# Reading the interface of an antibody Fv against UDP-glycosyltransferase 87A2

The target is UDP-glycosyltransferase 87A2 from Mesangiospermae, and the sequence may be only one domain of it.

Target sequence: MERPATDCCHVVAMPYPGRGHINPMMNICEEIVSRKPHNILITFVVTEEWLGLIRPRNRPSMHDNIRFVTIPNVVPSEHDRSKDLDAFVEAVFRKMEGPFEELLDRIEVPVSAIVADSHLLWALDVGNRRNIPVASLWPMSASVFSVIYHFELLKQNGHLPVQLSVDTGLTSKSEDMK

Starting design, an antibody Fv with heavy chain (HC) and light chain (LC), each numbered sequentially: VH: DVQLQESGPSLVKPSQTLSLTCSVTGDSIKKDYWSWIRKFPGNRLEYMGYVSKGDRTRYNPSLKSRISITRDTSKNQYYLDLNSVTTEDTATYYCANLMKLYWGQGTLVTVSA VL: DIVLTQSPATLSVTPGNSVSLSCRASQSVSNFLHWYQQKSHESPRLLIKYANSRGSGIPSRFSGSGSGTDFTLSINSVETEDFGMYFCQQFMPALSTFGGGTKLEIK

Structure prediction before any mutation:
């Protein structure tokens, strides 16, 4: 039997909340699907607030292979970030993991890989618990070619966890090294 | 009130293993990221690595197979083992919480024959 | 690795005057940069976290600014207890790095 659209690689992208992190990660995702339109589906995860903040700019030319989904607003509003930056950062580190895992539980299409901002330390733990490879990257410095190359290796090698490390700030996970 | 306290030998001979303990009071090591950092003579600081929940570790690549960071949640302690030390490993060693930025008082370890 | 370059290496100041210390990153670290003070034989004391947020109990004469690659620690009206070493740290677990430090000393 022929496998229809479910043969594509499903990537979940999880940026750090903030325009300076979301925009570069979006650019990487757009370039990935532009280069591999038949092979990659991207679920781009933002908070409910950030979906509203980016909505006017991302509709007219967005690829069919990128969809946005949300997690609850568990971090302080972007408007309030500057009032207590420490509280904002603490909420990112402590309150986003749970909602992200709940989102993964609801996703119907099997997830092949997670692309996460390197400052989301919990994303490495989530991927390891779920046997999903995580590319941990600094999106302002990431090379799209390097990311695509590593995802092609992951697809070719099957579904085992793979640790990625690239010069652009990606951090490999080392749990399998004893 | 959270306190981190390093303990272990102050003198280690070359080729031996440097072993340190961090005792944590006022916070639980079952969660968060628990680090080792060292300060060389000349005031250079080096982040060595951490251990987190699930006993997951991340190490500075410069230390590769020489470093091991482990924990014992029943004692609320975590540990540094640095193998095959040389005099270049002489430093003040600190334990620290990565997220909350608490530091221990530090312990000087001298590696000499 | 992300290299943090602190300047000047040594800064001499008369108490009561104000100073600025520089930390420059080899690539953007956004606002994930911390500042520490370390006096002789003491552990580092957190001054500023996330570029501009003062740590608990830190006097208001300390302030941080900058984002991306260029960061500044400002000390307004330096007091005698402020002399010592100052370090910046970029926040990248397992990839975290420190600057070489600035020594603040009495002129």
């Amino acid at each position: 039997m022929e496998r229809p659209a479910t043969d594509c690689c499903h990537v979940v992208a999880m940026p750090y909340p903030g325009r300076g992190h979301i925009n570069p990660m979006m650019n990487i995702c757009e370039e990935i699907v532009s280069r591999k339109p038949h092979n990659i589906l991207i679920t781009f995860v933002v908070t409910e607030e950030w979906l509203g903040l980016i909505r006017p700019r991302n509709r007219p030319s967005m690829h069919d292979n990128i969809r946005f989904v949300t997690i609850p607003n568990v971090v302080p509003s972007e408007h309030d970030r500057s009032k207590d930056l420490d509280a904002f950062v603490e909420a990112v580190f402590r309150k986003m993991e749970g909602p992200f895992e709940e989102l993964l539980d609801r996703i119907e299409v099997p997830v092949s890989a997670i692309v996460a901002d390197s400052h989301l330390l919990w994303a490495l733990d989530v991927g390891n618990r779920r046997n999903i490879p995580v590319a941990s990257l600094w999106p302002m410095s990431a090379s799209v070619f390097s990311v695509i190359y590593h995802f092609e290796l992951l697809k070719q090698n099957g579904h085992l966890p793979v640790q990625l490390s690239v010069d652009t700030g990606l951090t490999s996970k080392s749990e399998d090294m004893k | 009130d959270v306190q981190l306290q390093e303990s272990g030998p102050s003198l280690v001979k070359p080729s031996q293993t440097l072993s340190l303990t961090c005792s944590v009071t006022g916070d639980s090591i079952k969660k968060d990221y628990w680090s080792w950092i060292r300060k060389f003579p000349g005031n250079r600081l080096e982040y060595m690595g951490y251990v987190s929940k699930g006993d997951r570790t991340r190490y500075n690549p410069s230390l590769k197979s020489r470093i091991s960071i482990t924990r014992d949640t029943s004692k609320n302690q975590y540990y540094l083992d640095l193998n095959s030390v040389t005099t270049e490993d002489t430093a003040t060693y600190y334990c620290a919480n990565l997220m909350k930025l608490y530091w221990g008082q530090g312990t000087l370890v001298t590696v000499s024959a | 690795d992300i290299v943090l370059t602190q300047s000047p290496a040594t800064l001499s100041v008369t108490p009561g005057n104000s100073v600025s210390l520089s930390c420059r990153a080899s690539q953007s670290v956004s606002n994930f940069l911390h500042w520490y003070q370390q006096k002789s034989h003491e552990s580092p004391r957190l001054l500023i976290k996330y570029a501009n947020s003062r740590g608990s109990g830190i006097p208001s004469r300390f302030s941080g600014s900058g984002s991306g690659t260029d960061f500044t620690l400002s000390i307004n009206s330096v007091e005698t207890e402020d002399f010592g070493m100052y370090f910046c740290q970029q926040f990248m677990p397992a990839l975290s790095t420190f600057g070489g430090g600035t020594k603040l000393e009495i002129k």

All structures and outcomes here are computed: each effect was judged from a structure prediction model's view of the interface, and none has been confirmed by experiment.

## 1. HC K to D at position 100

This change was in CDR-H3. In the starting design, HC K100 sat close to the target's R94, placing two positive charges near each other with no compensating contact from the lysine.

As for K to D, the binder was predicted to end up binding far better, so the change was carried forward. HC D100 formed a salt bridge with target R94, although it also came close to E90, another negative charge. Elsewhere, HC Y33 now packed against D125 as well. The likely reason is charge: a repulsion with R94 became an attraction, which seems to have outweighed the new tension with E90.

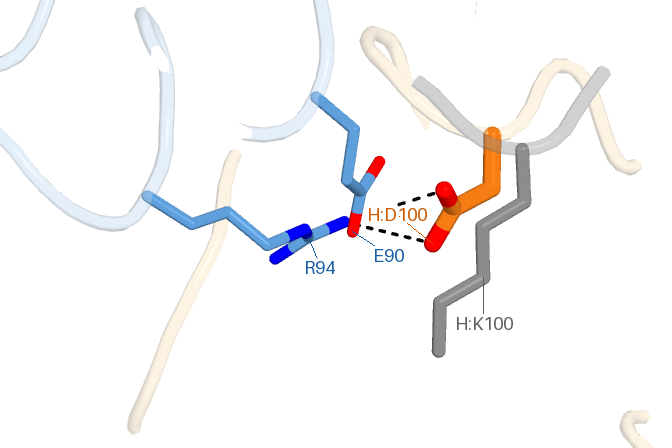
HC K to D at position 100, with target residues E90 and R94; the old side chain is gray, the new one orange and the target's residues blue. The close-ups each come from a single predicted structure, whose polar contacts are dashed; the text counts only contacts that most of the models share.

## 2. LC M to L at position 92

LC M92 is in CDR-L3. In the working design it lay against the target's W138, a broad aromatic residue.

Computed for M to L: essentially unaltered binding to the target. The working design kept its methionine. LC L92 still packed on W138, while HC R56 picked up packing on D125 and LC F91 picked up packing on H119. Both side chains are hydrophobic and similar in size, so W138 probably offered little to distinguish them. The extra contacts elsewhere did not translate into a predicted gain.

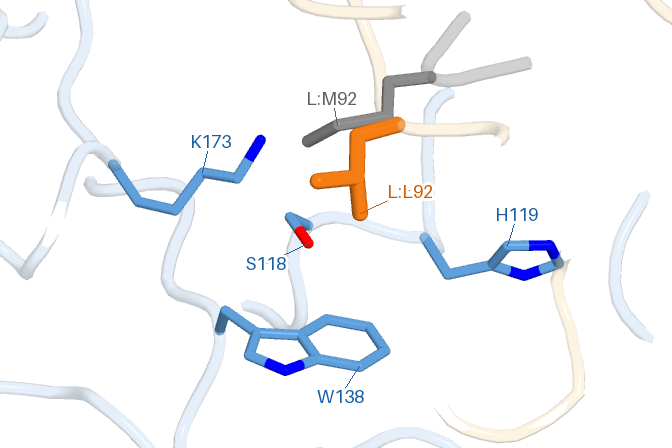
LC M to L at position 92, with target residues S118, H119, W138 and K173.

## 3. HC M to L at position 99

This position is next to D100 in CDR-H3. HC M99 packed on two hydrophobic target residues, F93 and L121.

With L99 installed, the binder was predicted to prove a superior binder, by a plain margin, and the leucine joined the working design. It kept the packing on F93, but its contact with L121 no longer appeared. The contact changes therefore don't explain the gain. All they show is that a branched hydrophobic side chain still suited the surface around F93.

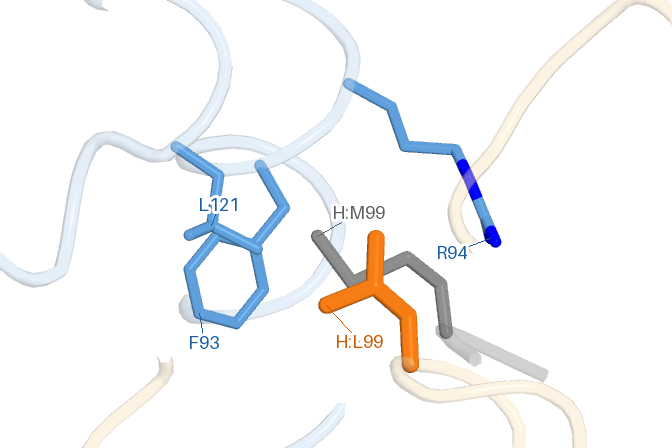
HC M to L at position 99, with target residues F93, R94 and L121.

## 4. LC S to T at position 53

LC S53 is in CDR-L2, at the margin of the interface, where it made only slight contact with target D86.

Owing to S to T, the complex was expected to stay much as before, and the serine was retained. LC T53 had the same slight contact with D86. Threonine keeps the hydroxyl and adds one methyl group, and at such a marginal position that small difference probably had little to act on.

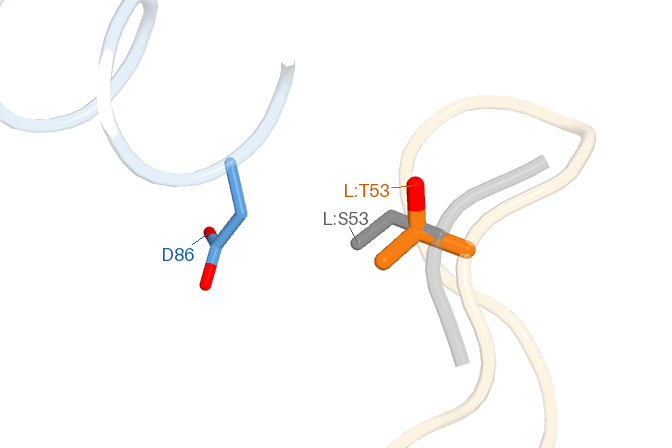
LC S to T at position 53, with target residue D86.

## 5. HC R to H at position 58, with LC S to Q at position 28

Two changes were made together. HC R58, in CDR-H2, had a glancing contact with target Q163. LC S28, in CDR-L1, was similarly marginal against W138.

Once both changes were introduced, the binder became a tighter binder by the model's estimate, and both were carried forward. Yet HC H58 had no lasting contact with the target, and LC Q28 still only brushed W138. The one gain was elsewhere, where LC P93 now packed on S118. The direct contacts don't account for the improvement, and this variant can't say which change mattered.

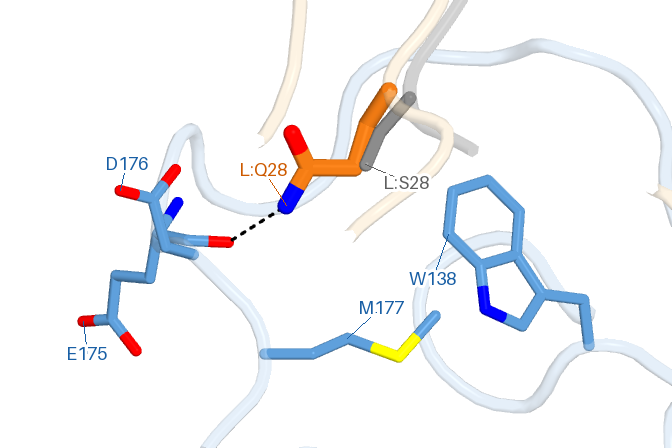
LC S to Q at position 28, with target residues W138, E175, D176 and M177.

## 6. HC Y to R at position 33

HC Y33, in CDR-H1, was one of the busiest residues in the working design. Its ring packed on target L121 and D125, and its side chain hydrogen-bonded to D125 and to the backbone of W122.

As for Y to R, the binder was predicted to end up binding far worse, so the tyrosine stayed. The model could not place HC R33 with confidence, which leaves its new contacts unknown. Arginine's positive charge might have been expected to suit D125, but it lacks the aromatic ring that packed here. Charge alone was probably no substitute for tyrosine's mix of packing and hydrogen bonding.

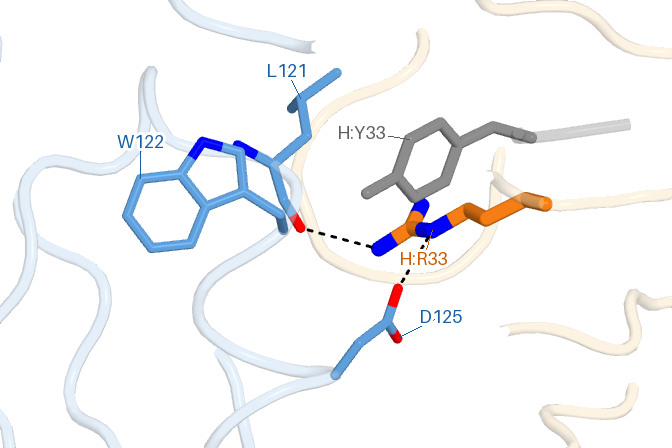
HC Y to R at position 33, with target residues L121, W122 and D125.

## 7. HC K to L at position 53

HC K53 is in CDR-H2. It formed salt bridges with target E97 and D125 and packed on D125, though it also sat near the like-charged R129.

Computed for K to L: weaker binding to the target, by a plain margin. The lysine was kept. HC L53 had no lasting contact, and the binder shifted its position on the target. That shift brought backbone hydrogen bonds from HC K31 to R94 and from LC Q28 to W138, but HC R56 lost its packing on N128 and LC P93 its packing on S118. Leucine cannot pair with acidic residues, so losing both salt bridges is the likeliest cause, even with the crowding near R129 relieved.

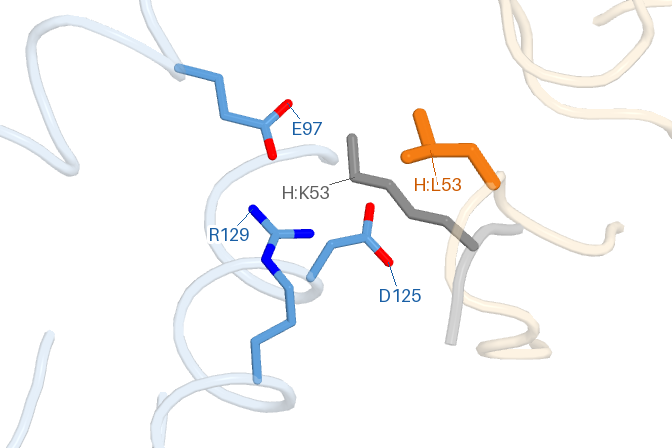
HC K to L at position 53, with target residues E97, D125 and R129.

## 8. LC N to L at position 31

LC N31, in CDR-L1, packed on the target's L85.

With L31 installed, the binder was predicted to prove an equivalent binder, and the asparagine was retained. LC L31 also packed on L85. LC Q28 gained a backbone hydrogen bond to W138 and packing on M140, while HC K53 lost its salt bridge with D125. A hydrophobic side chain looks natural beside L85, but any benefit may have been offset elsewhere.

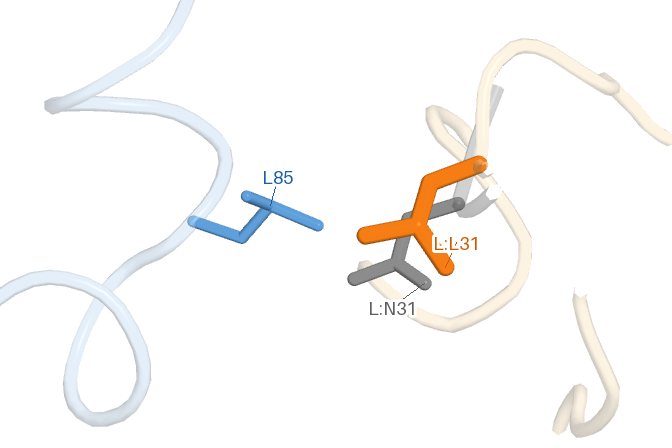
LC N to L at position 31, with target residue L85.

## 9. LC S to L at position 30

LC S30 is also in CDR-L1. In the working design it had no lasting contact with the target.

Owing to S to L, the complex was expected to hold about as well as before, so the serine stayed. HC and LC settled in a shifted position, and LC L30 now packed on target H21, W138 and M140. New hydrophobic contact alone evidently did not guarantee a predicted gain; the shift may have cost as much as it gave.

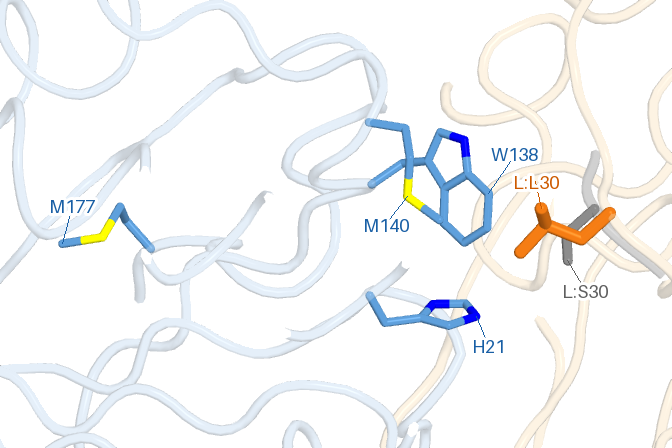
LC S to L at position 30, with target residues H21, W138, M140 and M177.

## 10. LC P to T at position 93

LC P93, in CDR-L3, packed on target S118, H119 and L121.

Once P to T was introduced, the binder became a far weaker binder in the prediction, and the proline was kept. LC T93 packed on W138 instead of the three earlier residues. On the heavy chain, K53 no longer packed on D125 or sat close to R129, and R56 lost its packing on N128. Threonine is more polar than proline and lacks its rigid ring, so it was probably a poorer fit for this patch.

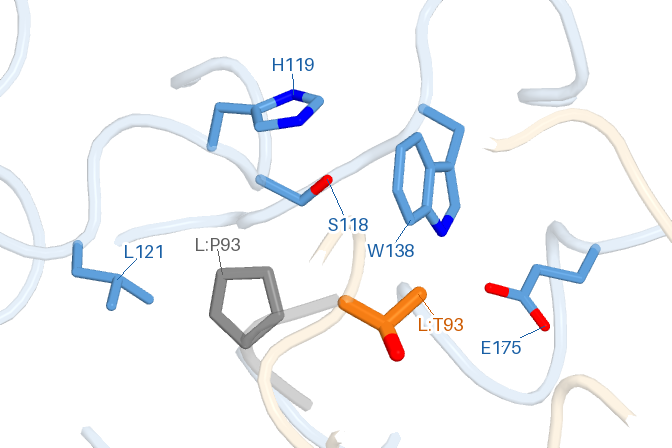
LC P to T at position 93, with target residues S118, H119, L121, W138 and E175.

## 11. HC Y to N at position 33

This variant returned to HC Y33, with its packing on L121 and D125 and its hydrogen bonds to D125 and the W122 backbone.

As for Y to N, the binder was predicted to end up binding far worse, and the tyrosine stayed again. HC N33 kept only a slight contact with L121. HC K53 lost its packing on D125, HC R56 its packing on N128, and LC M92 its packing on H119. Asparagine can hydrogen-bond, but it is small and has no aromatic ring. Like arginine, it apparently could not replace tyrosine.

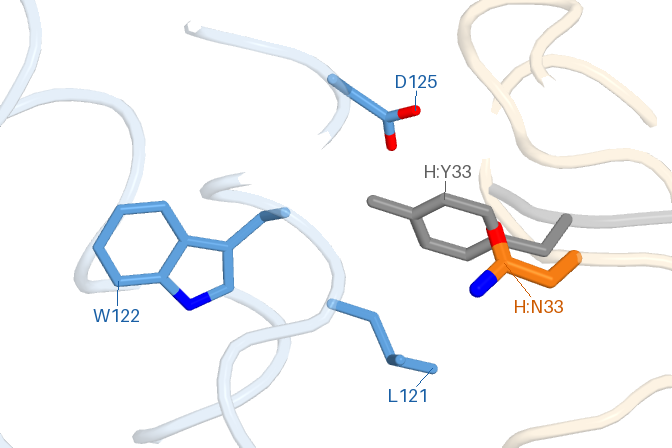
HC Y to N at position 33, with target residues L121, W122 and D125.

## 12. HC K to L at position 53, with LC Q to S at position 28

HC K53 again started with its salt bridges to E97 and D125, while LC Q28 had only a marginal contact with W138.

Computed for the pair: weaker binding to the target, by a plain margin. Neither change was kept. HC L53 had no lasting contact, LC S28 remained marginal, the binder shifted, and HC R56 lost its packing on N128. Since K to L alone was also predicted to weaken binding, the lost salt bridges probably contributed here. The separate effect of Q to S remains unknown.

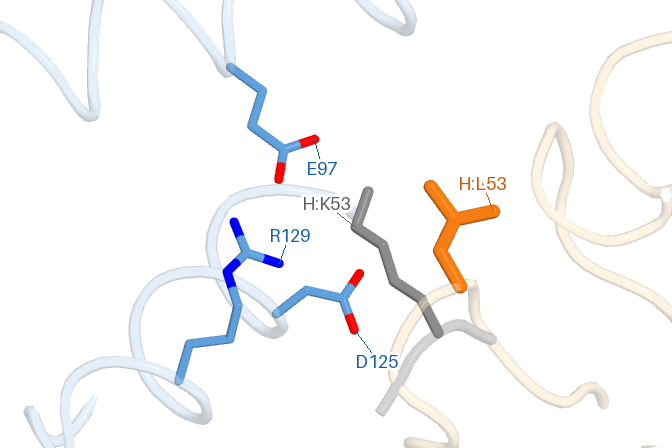
HC K to L at position 53, with target residues E97, D125 and R129.

## 13. LC P to Y at position 93

LC P93 still packed on S118, H119 and L121 in the working design.

With Y93 installed, the binder was predicted to prove a far inferior binder, and the proline was kept. LC Y93 packed on W138 instead, and HC K53 and R56 lost the same contacts as with threonine. Tyrosine is much bulkier than proline, so it probably could not occupy the same compact space.

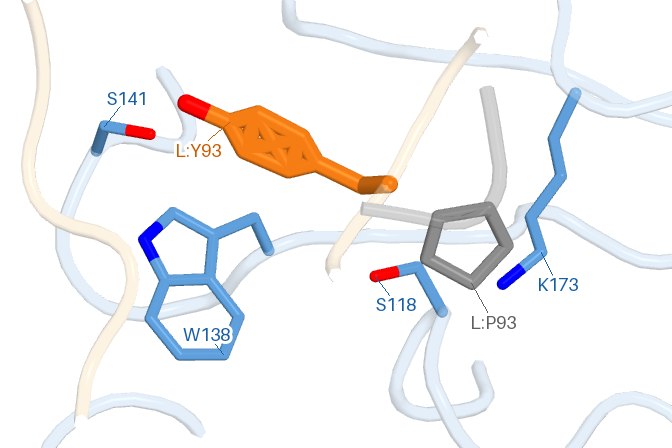
LC P to Y at position 93, with the old binder laid onto the new pose and target residues S118, W138, S141 and K173.

## 14. HC D to L at position 32, with LC P to V at position 93

HC D32, in CDR-H1, formed a salt bridge with target R94. LC P93 packed on S118, H119 and L121.

Owing to this pair, the complex was expected to weaken greatly, and neither change was adopted. The model placed neither new side chain confidently. Leucine cannot form a salt bridge with R94, which may be part of the reason, but the two effects can't be separated.

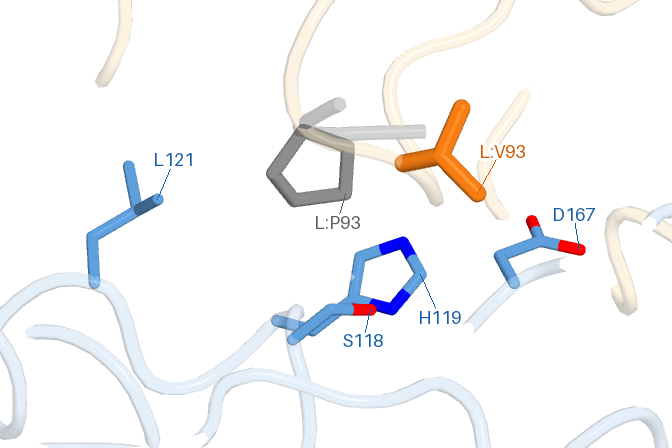
LC P to V at position 93, with the variant laid onto the earlier design's pose and target residues S118, H119, L121 and D167.

## The final design

The overall best was the working design after variant 5, carrying HC D100, L99 and H58 and LC Q28. It was predicted to bind far better than the start.

Final design, HC and LC: VH: DVQLQESGPSLVKPSQTLSLTCSVTGDSIKKDYWSWIRKFPGNRLEYMGYVSKGDRTHYNPSLKSRISITRDTSKNQYYLDLNSVTTEDTATYYCANLLDLYWGQGTLVTVSA VL: DIVLTQSPATLSVTPGNSVSLSCRASQQVSNFLHWYQQKSHESPRLLIKYANSRGSGIPSRFSGSGSGTDFTLSINSVETEDFGMYFCQQFMPALSTFGGGTKLEIK

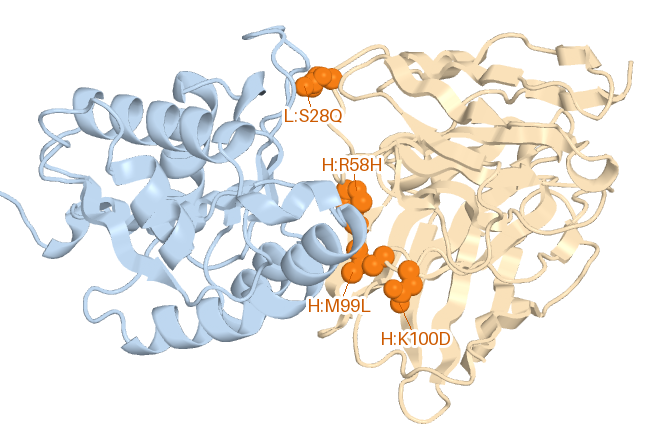
The whole final complex, with the target pale blue, the binder pale orange and the side chains that differ from the start as orange spheres.

## What this target wants from a binder

The predictions favor matching charges across the heavy chain. Target R94 suits an acidic residue at HC 100, while a lysine there is best avoided. HC D32 also pairs with R94, though its importance was never isolated. Near E97 and D125, HC 53 favors a positive side chain over leucine. HC R56 also engages D125, but was never varied.

HC 33 favors tyrosine, which combines an aromatic ring with hydrogen bonding; neither arginine nor asparagine sufficed. HC 99 favors leucine over methionine beside F93, for reasons the contacts leave open. On the light chain, position 93 favors a compact, rigid proline. Threonine and tyrosine were both predicted to be far worse, and valine was tested only alongside another change.

LC 30, 31, 53 and 92 tolerated the conservative or hydrophobic changes tried, so they look like less promising places to seek large gains. The benefit from HC H58 and LC Q28 belongs, for now, to the pair.